The starting design was a nanobody that sat against a CULT domain-containing protein from Labilithrix, with its CDR3 loop making most of the contacts. Every structure here was computed, and every effect on binding is a prediction from how the modelled interface was judged, not a measurement.

Target: MDARTPERPSSSEAESDTRASEEPWVRCADCSAEIAPVAAAISVNGAHLHEFVNPSAITFVVRCFAQAPGAVGVGERSTTWTWFPGFAWEIELCRRCAAHVGWSFHGVSVFYGLIRDRLV

Starting nanobody: QVQLQESGGGLVQAGGSLRLSCAASGSVFNIILMGWYRQAPGKQRELVAAITSGGDIDYANSVKGRFTISRDNAANTVYLQMNSLKPEDTAVYYCNVVQELPYGGVRNYWGQGTQVTVSS

Co-folded model of the target and the binder:
């Protein structure tokens, strides 16, 4: 997994994902379930938005959050090909519809990398 | 590819019981979660119960104490024992299987659904 951070999106992209501050939640694209509070958006390694390419050459655009109560972690945690050195990833699924919404990252702290195309 | 065979749905009176079964066949490696979801007319699909390969179980609050999920790993089969059924449990019940792909990828498989109808 290529751990290179893409050209930096600004923190304003976290704000632009909210319509006039009316929606407090980022939601699953498939079922509209609440996934993460907008207020839980964070920057990791200096950016909220990251573009990663995995070893299968699939590109993911990932938004970072401190919390994602609408997601459930599944599978074993792994450091193999982690995008965030020092953190083990775990698959995260939408709790309501099981759609793949991203990964949680477990190290000195826990945060969530949620796939932008899987959120509304 | 994974193929899912569901069975066990039907019509039952309130207070009754049904047992759903879902057998997975084909390329049944790296199955990290098996579960049951349901969808009533006009409602979003929702989790009923899920069990991970590590044995962790999650239930919807509305079914806790009444429904029991279990898994036979040798047969790649998941079961849902539904006791004390209520009219509110009426829905199409879908088997879900989540397969981990290399580098933290995910593929979902869904059964065709089985109707459960609970009459008062």
């Amino acid at each position: 997994m290529d751990a290179r951070t893409p050209e930096r999106p600004s923190s304003s992209e976290a704000e632009s994902d909210t319509r006039a501050s009316e929606e407090p939640w980022v939601r699953c694209a498939d079922c509209s379930a609440e996934i993460a509070p907008v207020a839980a958006a964070i920057s990791v390694n200096g950016a909220h938005l990251h573009e990663f390419v995995n070893p299968s050459a699939i590109t993911f655009v990932v938004r970072c959050f401190a919390q994602a109560p609408g997601a459930v972690g599944v599978g074993e945690r792994s450091t193999t090909w982690t995008w965030f050195p020092g953190f083990a990833w775990e698959i995260e699924l939408c709790r309501r519809c099981a759609a793949h919404v991203g990964w949680s990252f477990h190290g000195v702290s826990v945060f969530y990398g949620l796939i932008r195309d899987r959120l509304v | 590819q994974v193929q899912l065979q569901e069975s066990g749905g039907g019509l039952v009176q309130a207070g009754g019981s049904l047992r759903l079964s879902c057998a997975a066949s084909g390329s049944v490696f790296n199955i990290i979660l098996m579960g049951w979801y349901r969808q009533a007319p006009g409602k979003q699909r929702e989790l009923v119960a899920a069990i991970t390969s590590g044995g962790d179980i999650d239930y919807a609050n509305s079914v806790k104490g009444r429904f029991t999920i279990s898994r036979d790993n040798a047969a790649n089969t998941v079961y849902l024992q539904m006791n004390s059924l209520k009219p509110e449990d009426t829905a199409v019940y879908y088997c879900n299987v989540v397969q981990e792909l290399p580098y933290g990828g995910v593929r979902n498989y869904w059964g065709q659904g089985t109707q459960v109808t609970v009459s008062s």

Residues are numbered sequentially along each chain, not by an antibody scheme. The binder's CDR3 lay across target strands bearing I91, L93 and W103 and reached nearby loops. In CDR1, I32 rested on target V74 and G75, while framework Y37 and CDR2's D58 met the target loop from R95 to C97. Each variant was made from the best design so far, the template, and compared with it.

The first change was V106F, at a CDR3 valine nestled against target I91, L93 and H100. Scored against the target, it showed a large predicted loss in affinity. No reliable pose emerged, perhaps because a phenyl ring is too bulky for that spot.

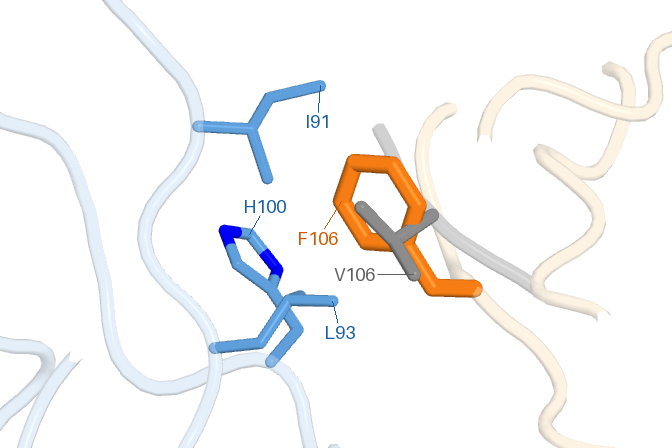
V106F beside target I91, L93 and H100, with the old side chain gray, the new one orange and target residues blue. The close-ups each come from a single predicted structure, whose polar contacts are dashed; some don't hold up in repeat predictions, and the text doesn't count them.

Y103R replaced a CDR3 tyrosine that lay against target P55 and W81. This variant was predicted to bind much less tightly than the template. The arginine touched target S56 instead, and although binder I32 picked up target I91, the backbone hydrogen bond from binder G104 to target W103 disappeared. Proline and tryptophan probably suit an aromatic partner better than a flexible, charged one.

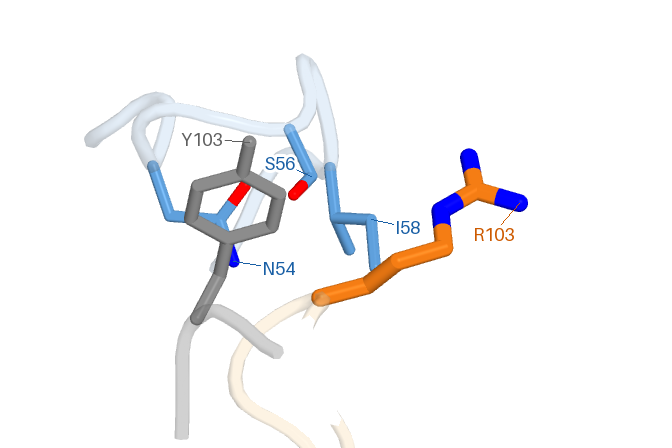
Y103R with target N54, S56 and I58, the old binder laid onto the new pose.

I32L+Y103W+V106S changed the binder residues resting on target V74 and G75, on P55 and W81, and on I91, L93 and H100, respectively. Here computed binding fell sharply. L32 touched target V74 and I91, and the tryptophan kept the tyrosine's partners while hydrogen bonding to target S56. S106 only grazed target L93 and H100, so lost hydrophobic packing is a plausible cause, though the changes were not separated.

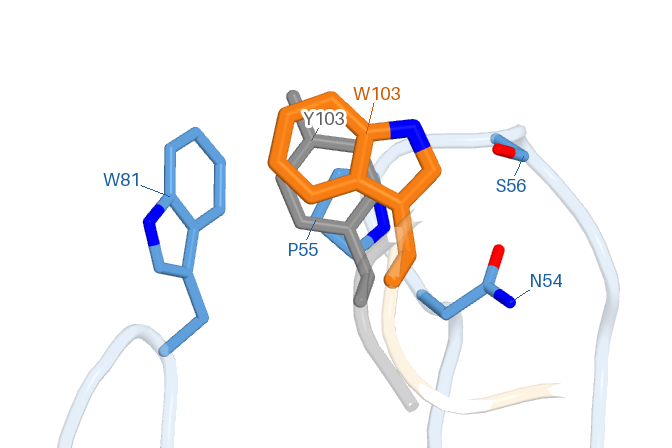
Y103W with target N54, P55, S56 and W81.

L33M+E100L+Y103A altered a CDR1 leucine that brushed target V74 and L93, a CDR3 glutamate lying on target I91, and the tyrosine on P55 and W81. Together the changes decreased predicted affinity. M33 settled on target L93, L100 stayed on I91, and A103 made a backbone hydrogen bond to N54. The tyrosine's packing and binder G104's hydrogen bond were gone, which may have outweighed those additions.

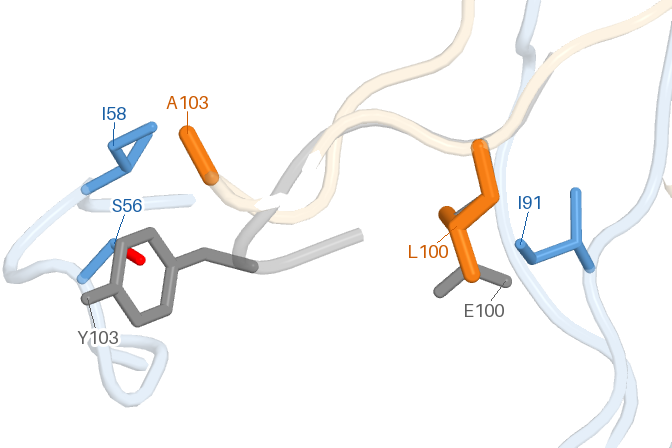
Y103A and E100L with target S56, I58 and I91, the old binder laid onto the new pose.

T52Y+V98L+Y103I enlarged a CDR2 threonine that skimmed target V74 and a CDR3 valine on target L93, and again replaced the tyrosine on P55 and W81. The prediction was a large loss in affinity. With no dependable pose, no single change could be blamed.

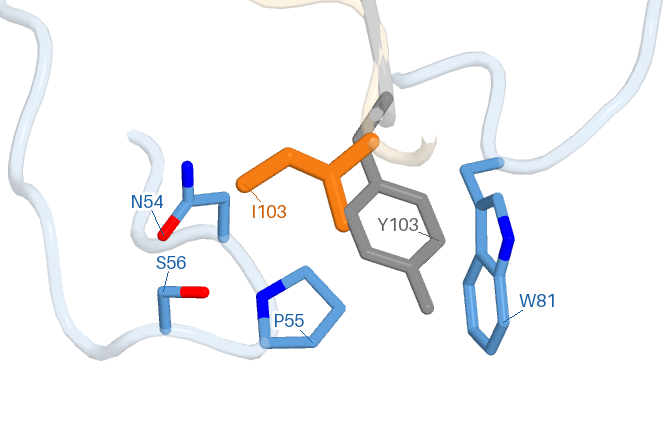
Y103I with target N54, P55, S56 and W81.

G104P replaced the CDR3 glycine whose backbone hydrogen bonded to target W103. The variant was expected to bind far more weakly than the template, and it could not be placed with confidence. Proline lacks an amide hydrogen and restricts the backbone, either of which might disrupt this part of the loop.

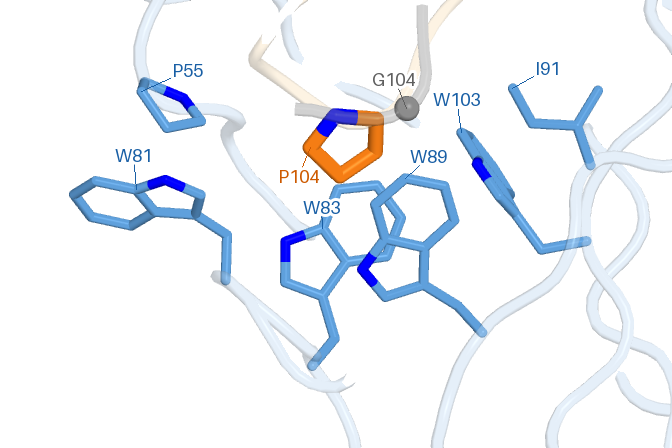
G104P with target P55, W81, W83, W89, I91 and W103.

L33M+Y103R+G104Y changed the leucine near target V74 and L93, the tyrosine on P55 and W81, and the glycine bonded to W103. This combination greatly lowered modelled binding. Binder M33 and T52 gained packing on target V74, with M33 also on L93, but R103 merely skimmed N54 and S56, and Y104 found no stable partner. Closer contact elsewhere apparently could not replace the grip of the CDR3 tip.

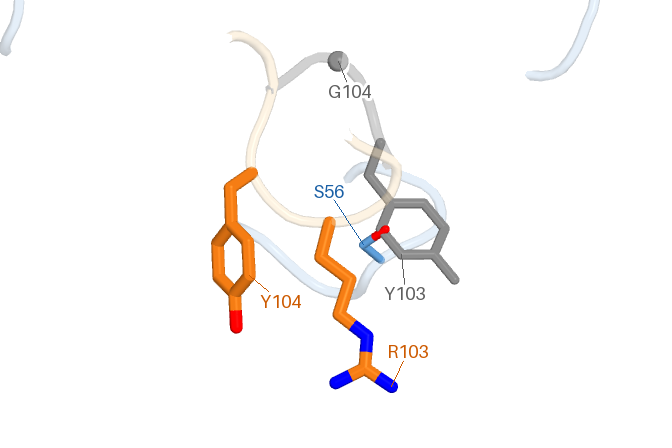
G104Y and Y103R with target S56, the old binder laid onto the new pose.

I32Q+D58N+G104S touched three separate contacts: the packing on target V74 and G75, a salt bridge to target R95, and the hydrogen bond to target W103. The changes decreased predicted affinity steeply and left no trustworthy pose. Removing the aspartate's charge may have hurt, but its share is unknown.

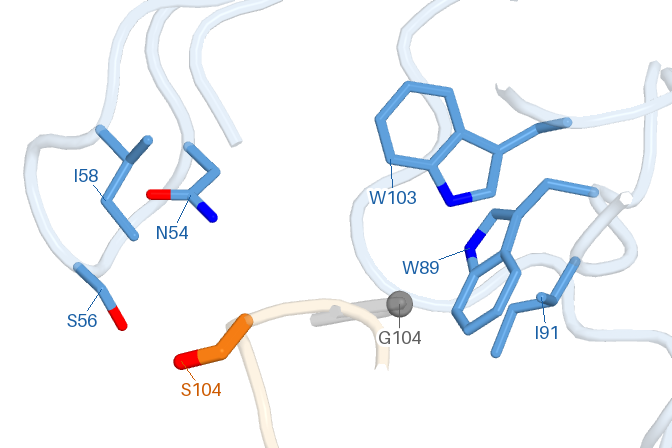
G104S with target N54, S56, I58, W89, I91 and W103, the variant laid onto the earlier design's pose.

I32L, now alone, reshaped the CDR1 side chain on target V74 and G75. It brought essentially no change in predicted affinity, and the template kept isoleucine. Leucine held V74 and exchanged G75 for I91, seemingly an even trade between similar hydrophobic residues.

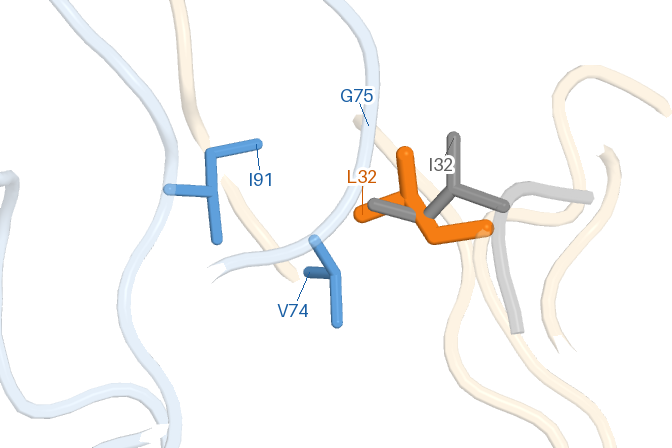
I32L with target V74, G75 and I91.

V106H returned to the valine among target I91, L93 and H100. This variant was predicted to bind much less tightly than the template and had no convincing pose. Histidine, like phenylalanine, brings a ring, suggesting that this site prefers a compact aliphatic side chain.

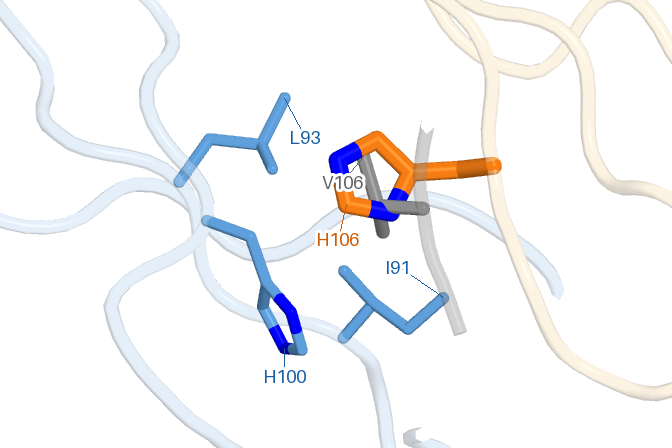
V106H with target I91, L93 and H100.

G104S by itself added a small side chain to the glycine bonded to target W103. Here modelled binding dropped a long way. The serine lost that bond and only brushed target H100. The loop may rely on a backbone shape that glycine adopts most easily.

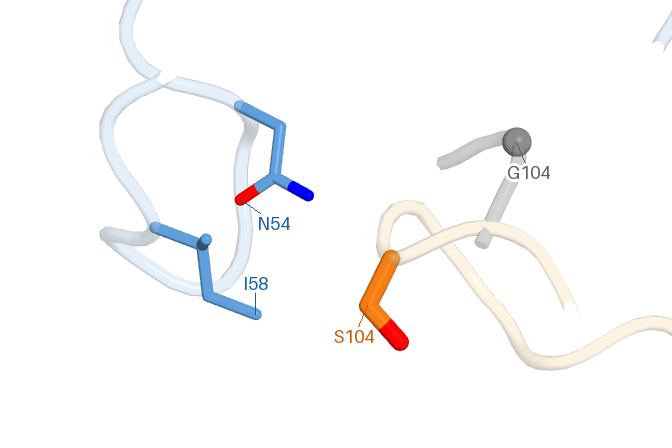
G104S with target N54 and I58, the old binder laid onto the new pose.

E100L alone made the glutamate on target I91 hydrophobic. The change greatly decreased predicted affinity. Leucine still lay on I91, but binder Y103 left target W81 and binder G104 lost its bond to W103. A better-looking local match seems to have unsettled the rest of CDR3.

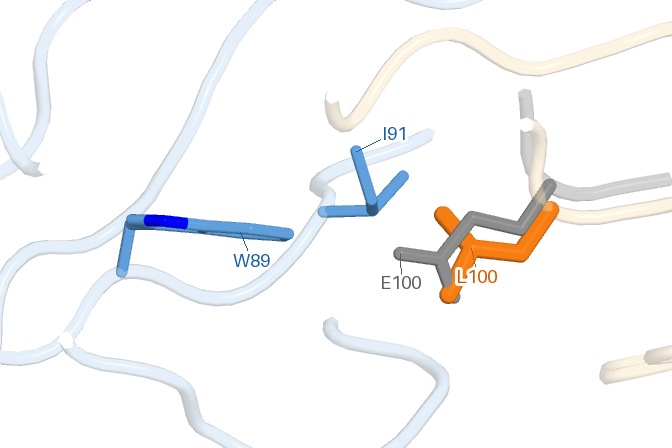
E100L with target W89 and I91.

I32V+T52W+G104K altered the isoleucine on target V74 and G75, the threonine near V74, and the glycine bonded to W103. The result was a large computed loss in affinity, despite many new contacts. V32 kept target V74, and W52 covered V72, V74 and L93. K104 retained the backbone bond, hydrogen bonded to target W81's backbone, and lay among W81, W83, W89 and W103. However, binder Y37, V106 and N108 lost their packing on target R96, L93 and A98, respectively, so the larger side chains may have shifted the binder.

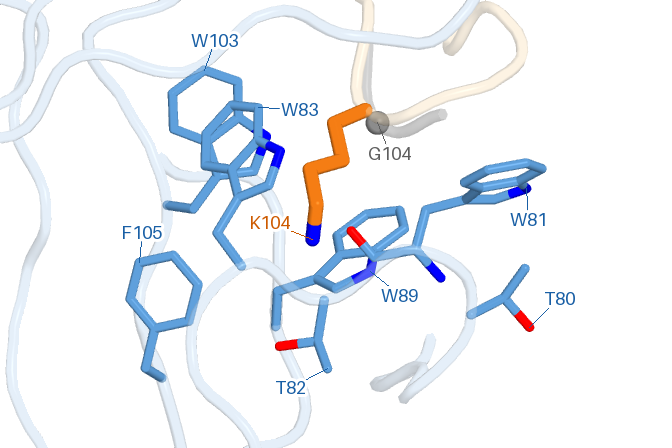
G104K with target T80, W81, T82, W83, W89, W103 and F105.

I32F+E100D+V106A enlarged the residue on target V74 and G75 and shortened both the one on I91 and the one among I91, L93 and H100. The variant was expected to bind far less tightly than the template. No credible pose was found, leaving crowding and lost packing as possible explanations.

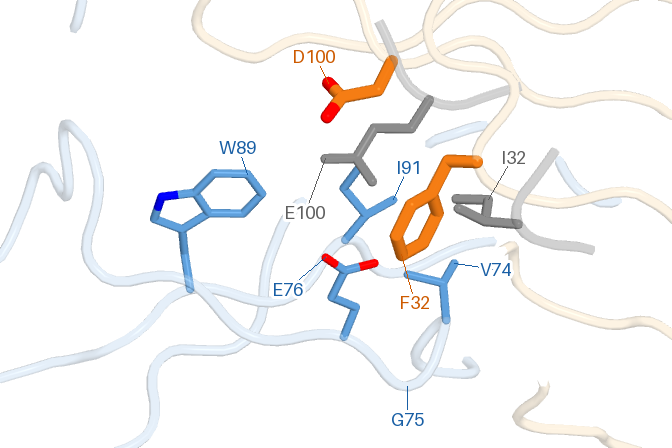
I32F and E100D with target V74, G75, E76, W89 and I91.

G105L gave a side chain to the neighboring CDR3 glycine, which hardly touched target I91. Here predicted binding rose, and the variant became the template. The leucine reached target F60, probably burying hydrophobic surface that glycine had left uncovered.

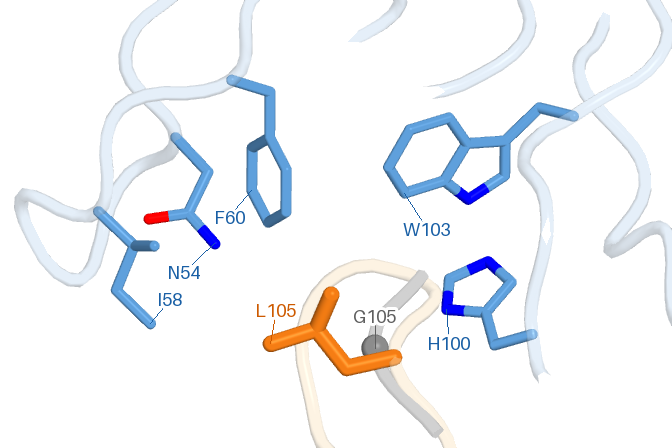
G105L with target N54, I58, F60, H100 and W103.

L33Q+D56K+E100Q changed a leucine now resting on target V74, a CDR2 aspartate with no lasting contact, and the glutamate on target I91. The changes increased predicted affinity, and all three joined L105 in the template. K56 hydrogen bonded to the backbone of target G73, Q100 stayed on I91, and Q33 only grazed V74 and L93, while binder V106 slipped off L93. The new bond or the removal of two negative charges may have helped, but neither was isolated.

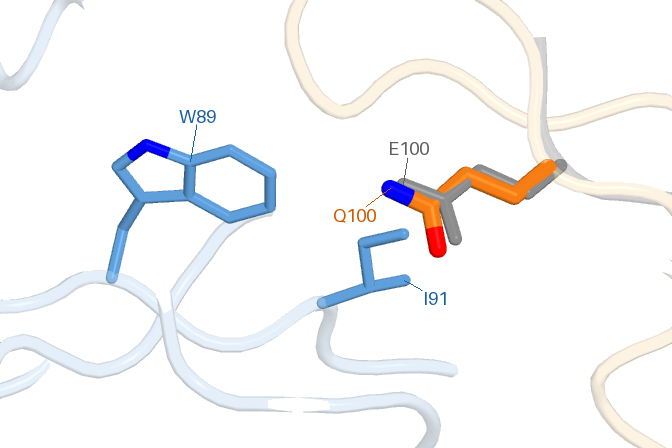
E100Q with target W89 and I91.

G104Q revisited the glycine bonded to target W103. It showed a predicted loss in affinity. Glutamine kept the bond, added another to target W81's backbone, and lay against W83, W89 and W103. Meanwhile binder L105 gave up a contact it had with target W103 and touched I58. The contacts do not clearly explain the loss, though it again fits a backbone preference for glycine.

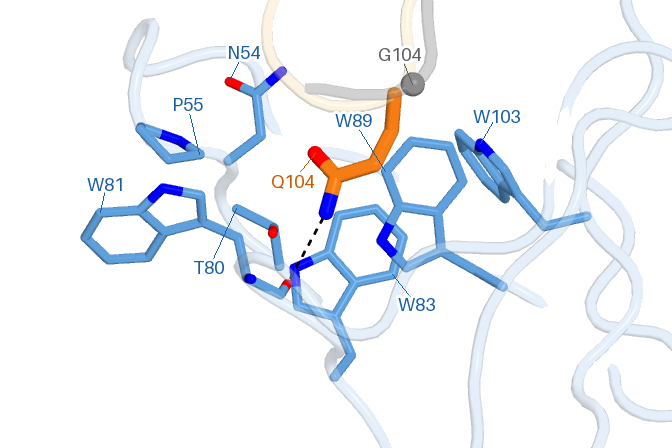
G104Q with target N54, P55, T80, W81, W83, W89 and W103.

Q33L+K56D+N108H reverted the glutamine near target V74 and L93 and the lysine bonded to G73, and replaced a CDR3 asparagine that touched target A98 and hydrogen bonded to its backbone. This variant was predicted to bind much more weakly than the template. H108 kept those contacts and added target A99, and L33 rested on L93, but D56 had no partner. Framework Q44 also lost hydrogen bonds to target C31 and R96, and framework L47 left R95. These scattered losses may explain the drop, without singling out one change.

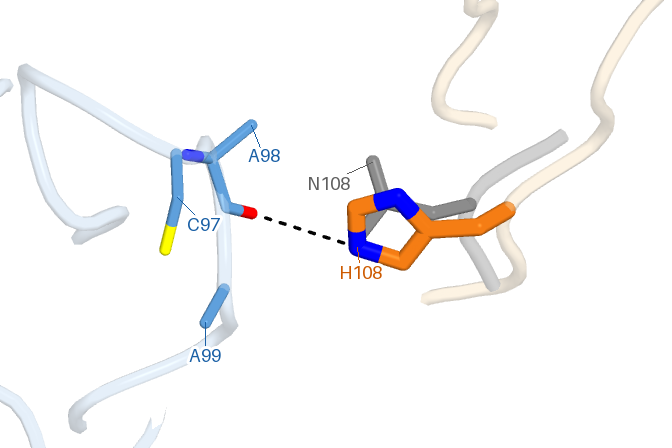
N108H with target C97, A98 and A99.

D58E lengthened the CDR2 aspartate that formed a salt bridge with target R95. Here modelled binding went down. The bridge survived and binder V106 regained target L93, but binder L47's packing and Y59's backbone hydrogen bond to R95 were lost, as was L105's contact with target W103. The extra methylene probably upset the spacing around the arginine.

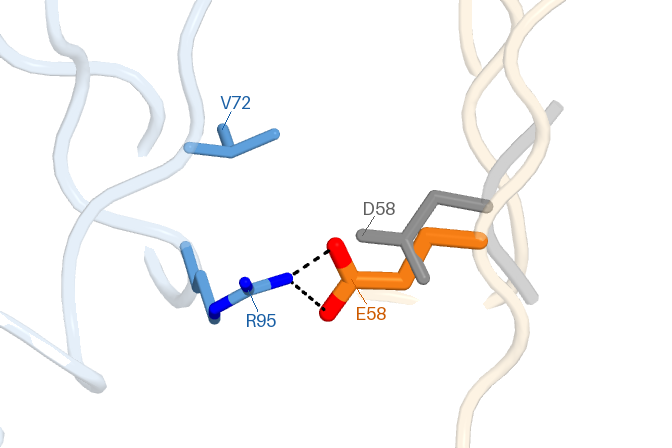
D58E with target V72 and R95.

The best design overall was therefore the start plus L33Q+D56K+E100Q+G105L. It had a confidently modelled interface and was predicted to bind far better than the starting nanobody.

Final nanobody: QVQLQESGGGLVQAGGSLRLSCAASGSVFNIIQMGWYRQAPGKQRELVAAITSGGKIDYANSVKGRFTISRDNAANTVYLQMNSLKPEDTAVYYCNVVQQLPYGLVRNYWGQGTQVTVSS

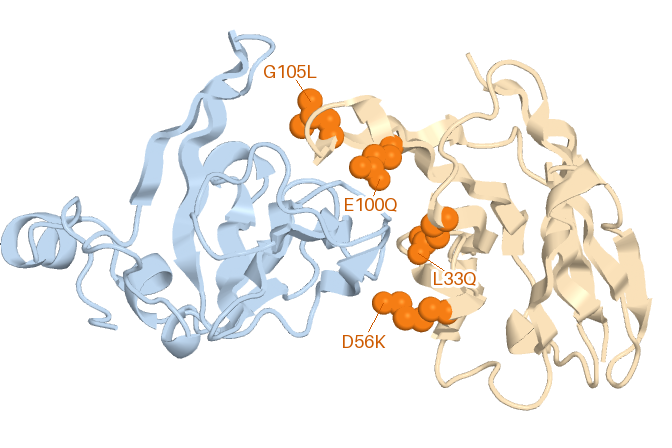
The whole final complex, with the target pale blue, the binder pale orange and side chains that differ from the start as orange spheres.

For this target, the predictions favor a CDR3 with tyrosine at 103 against target P55 and W81, glycine at 104 for the backbone bond to target W103, leucine at 105 on F60 and W103, and compact valine at 106 on I91 and H100. Binder V98 covers target L93, and N108 holds A98. On target I91, they favor glutamine or glutamate at binder position 100 over leucine.

Outside CDR3, they favor isoleucine or leucine at 32 on target V74, and a short acidic side chain at 58 for target R95, supported by binder Y37, Q44, L47 and Y59 along the same target loop. Binder K56, reaching target G73, and Q33 are favored only as a package with Q100. The predictions argue against replacing binder G104, putting arginine at 103 or a ring at 106, and lengthening D58. They also warn that new contacts at one position can come with losses across the rest of the interface.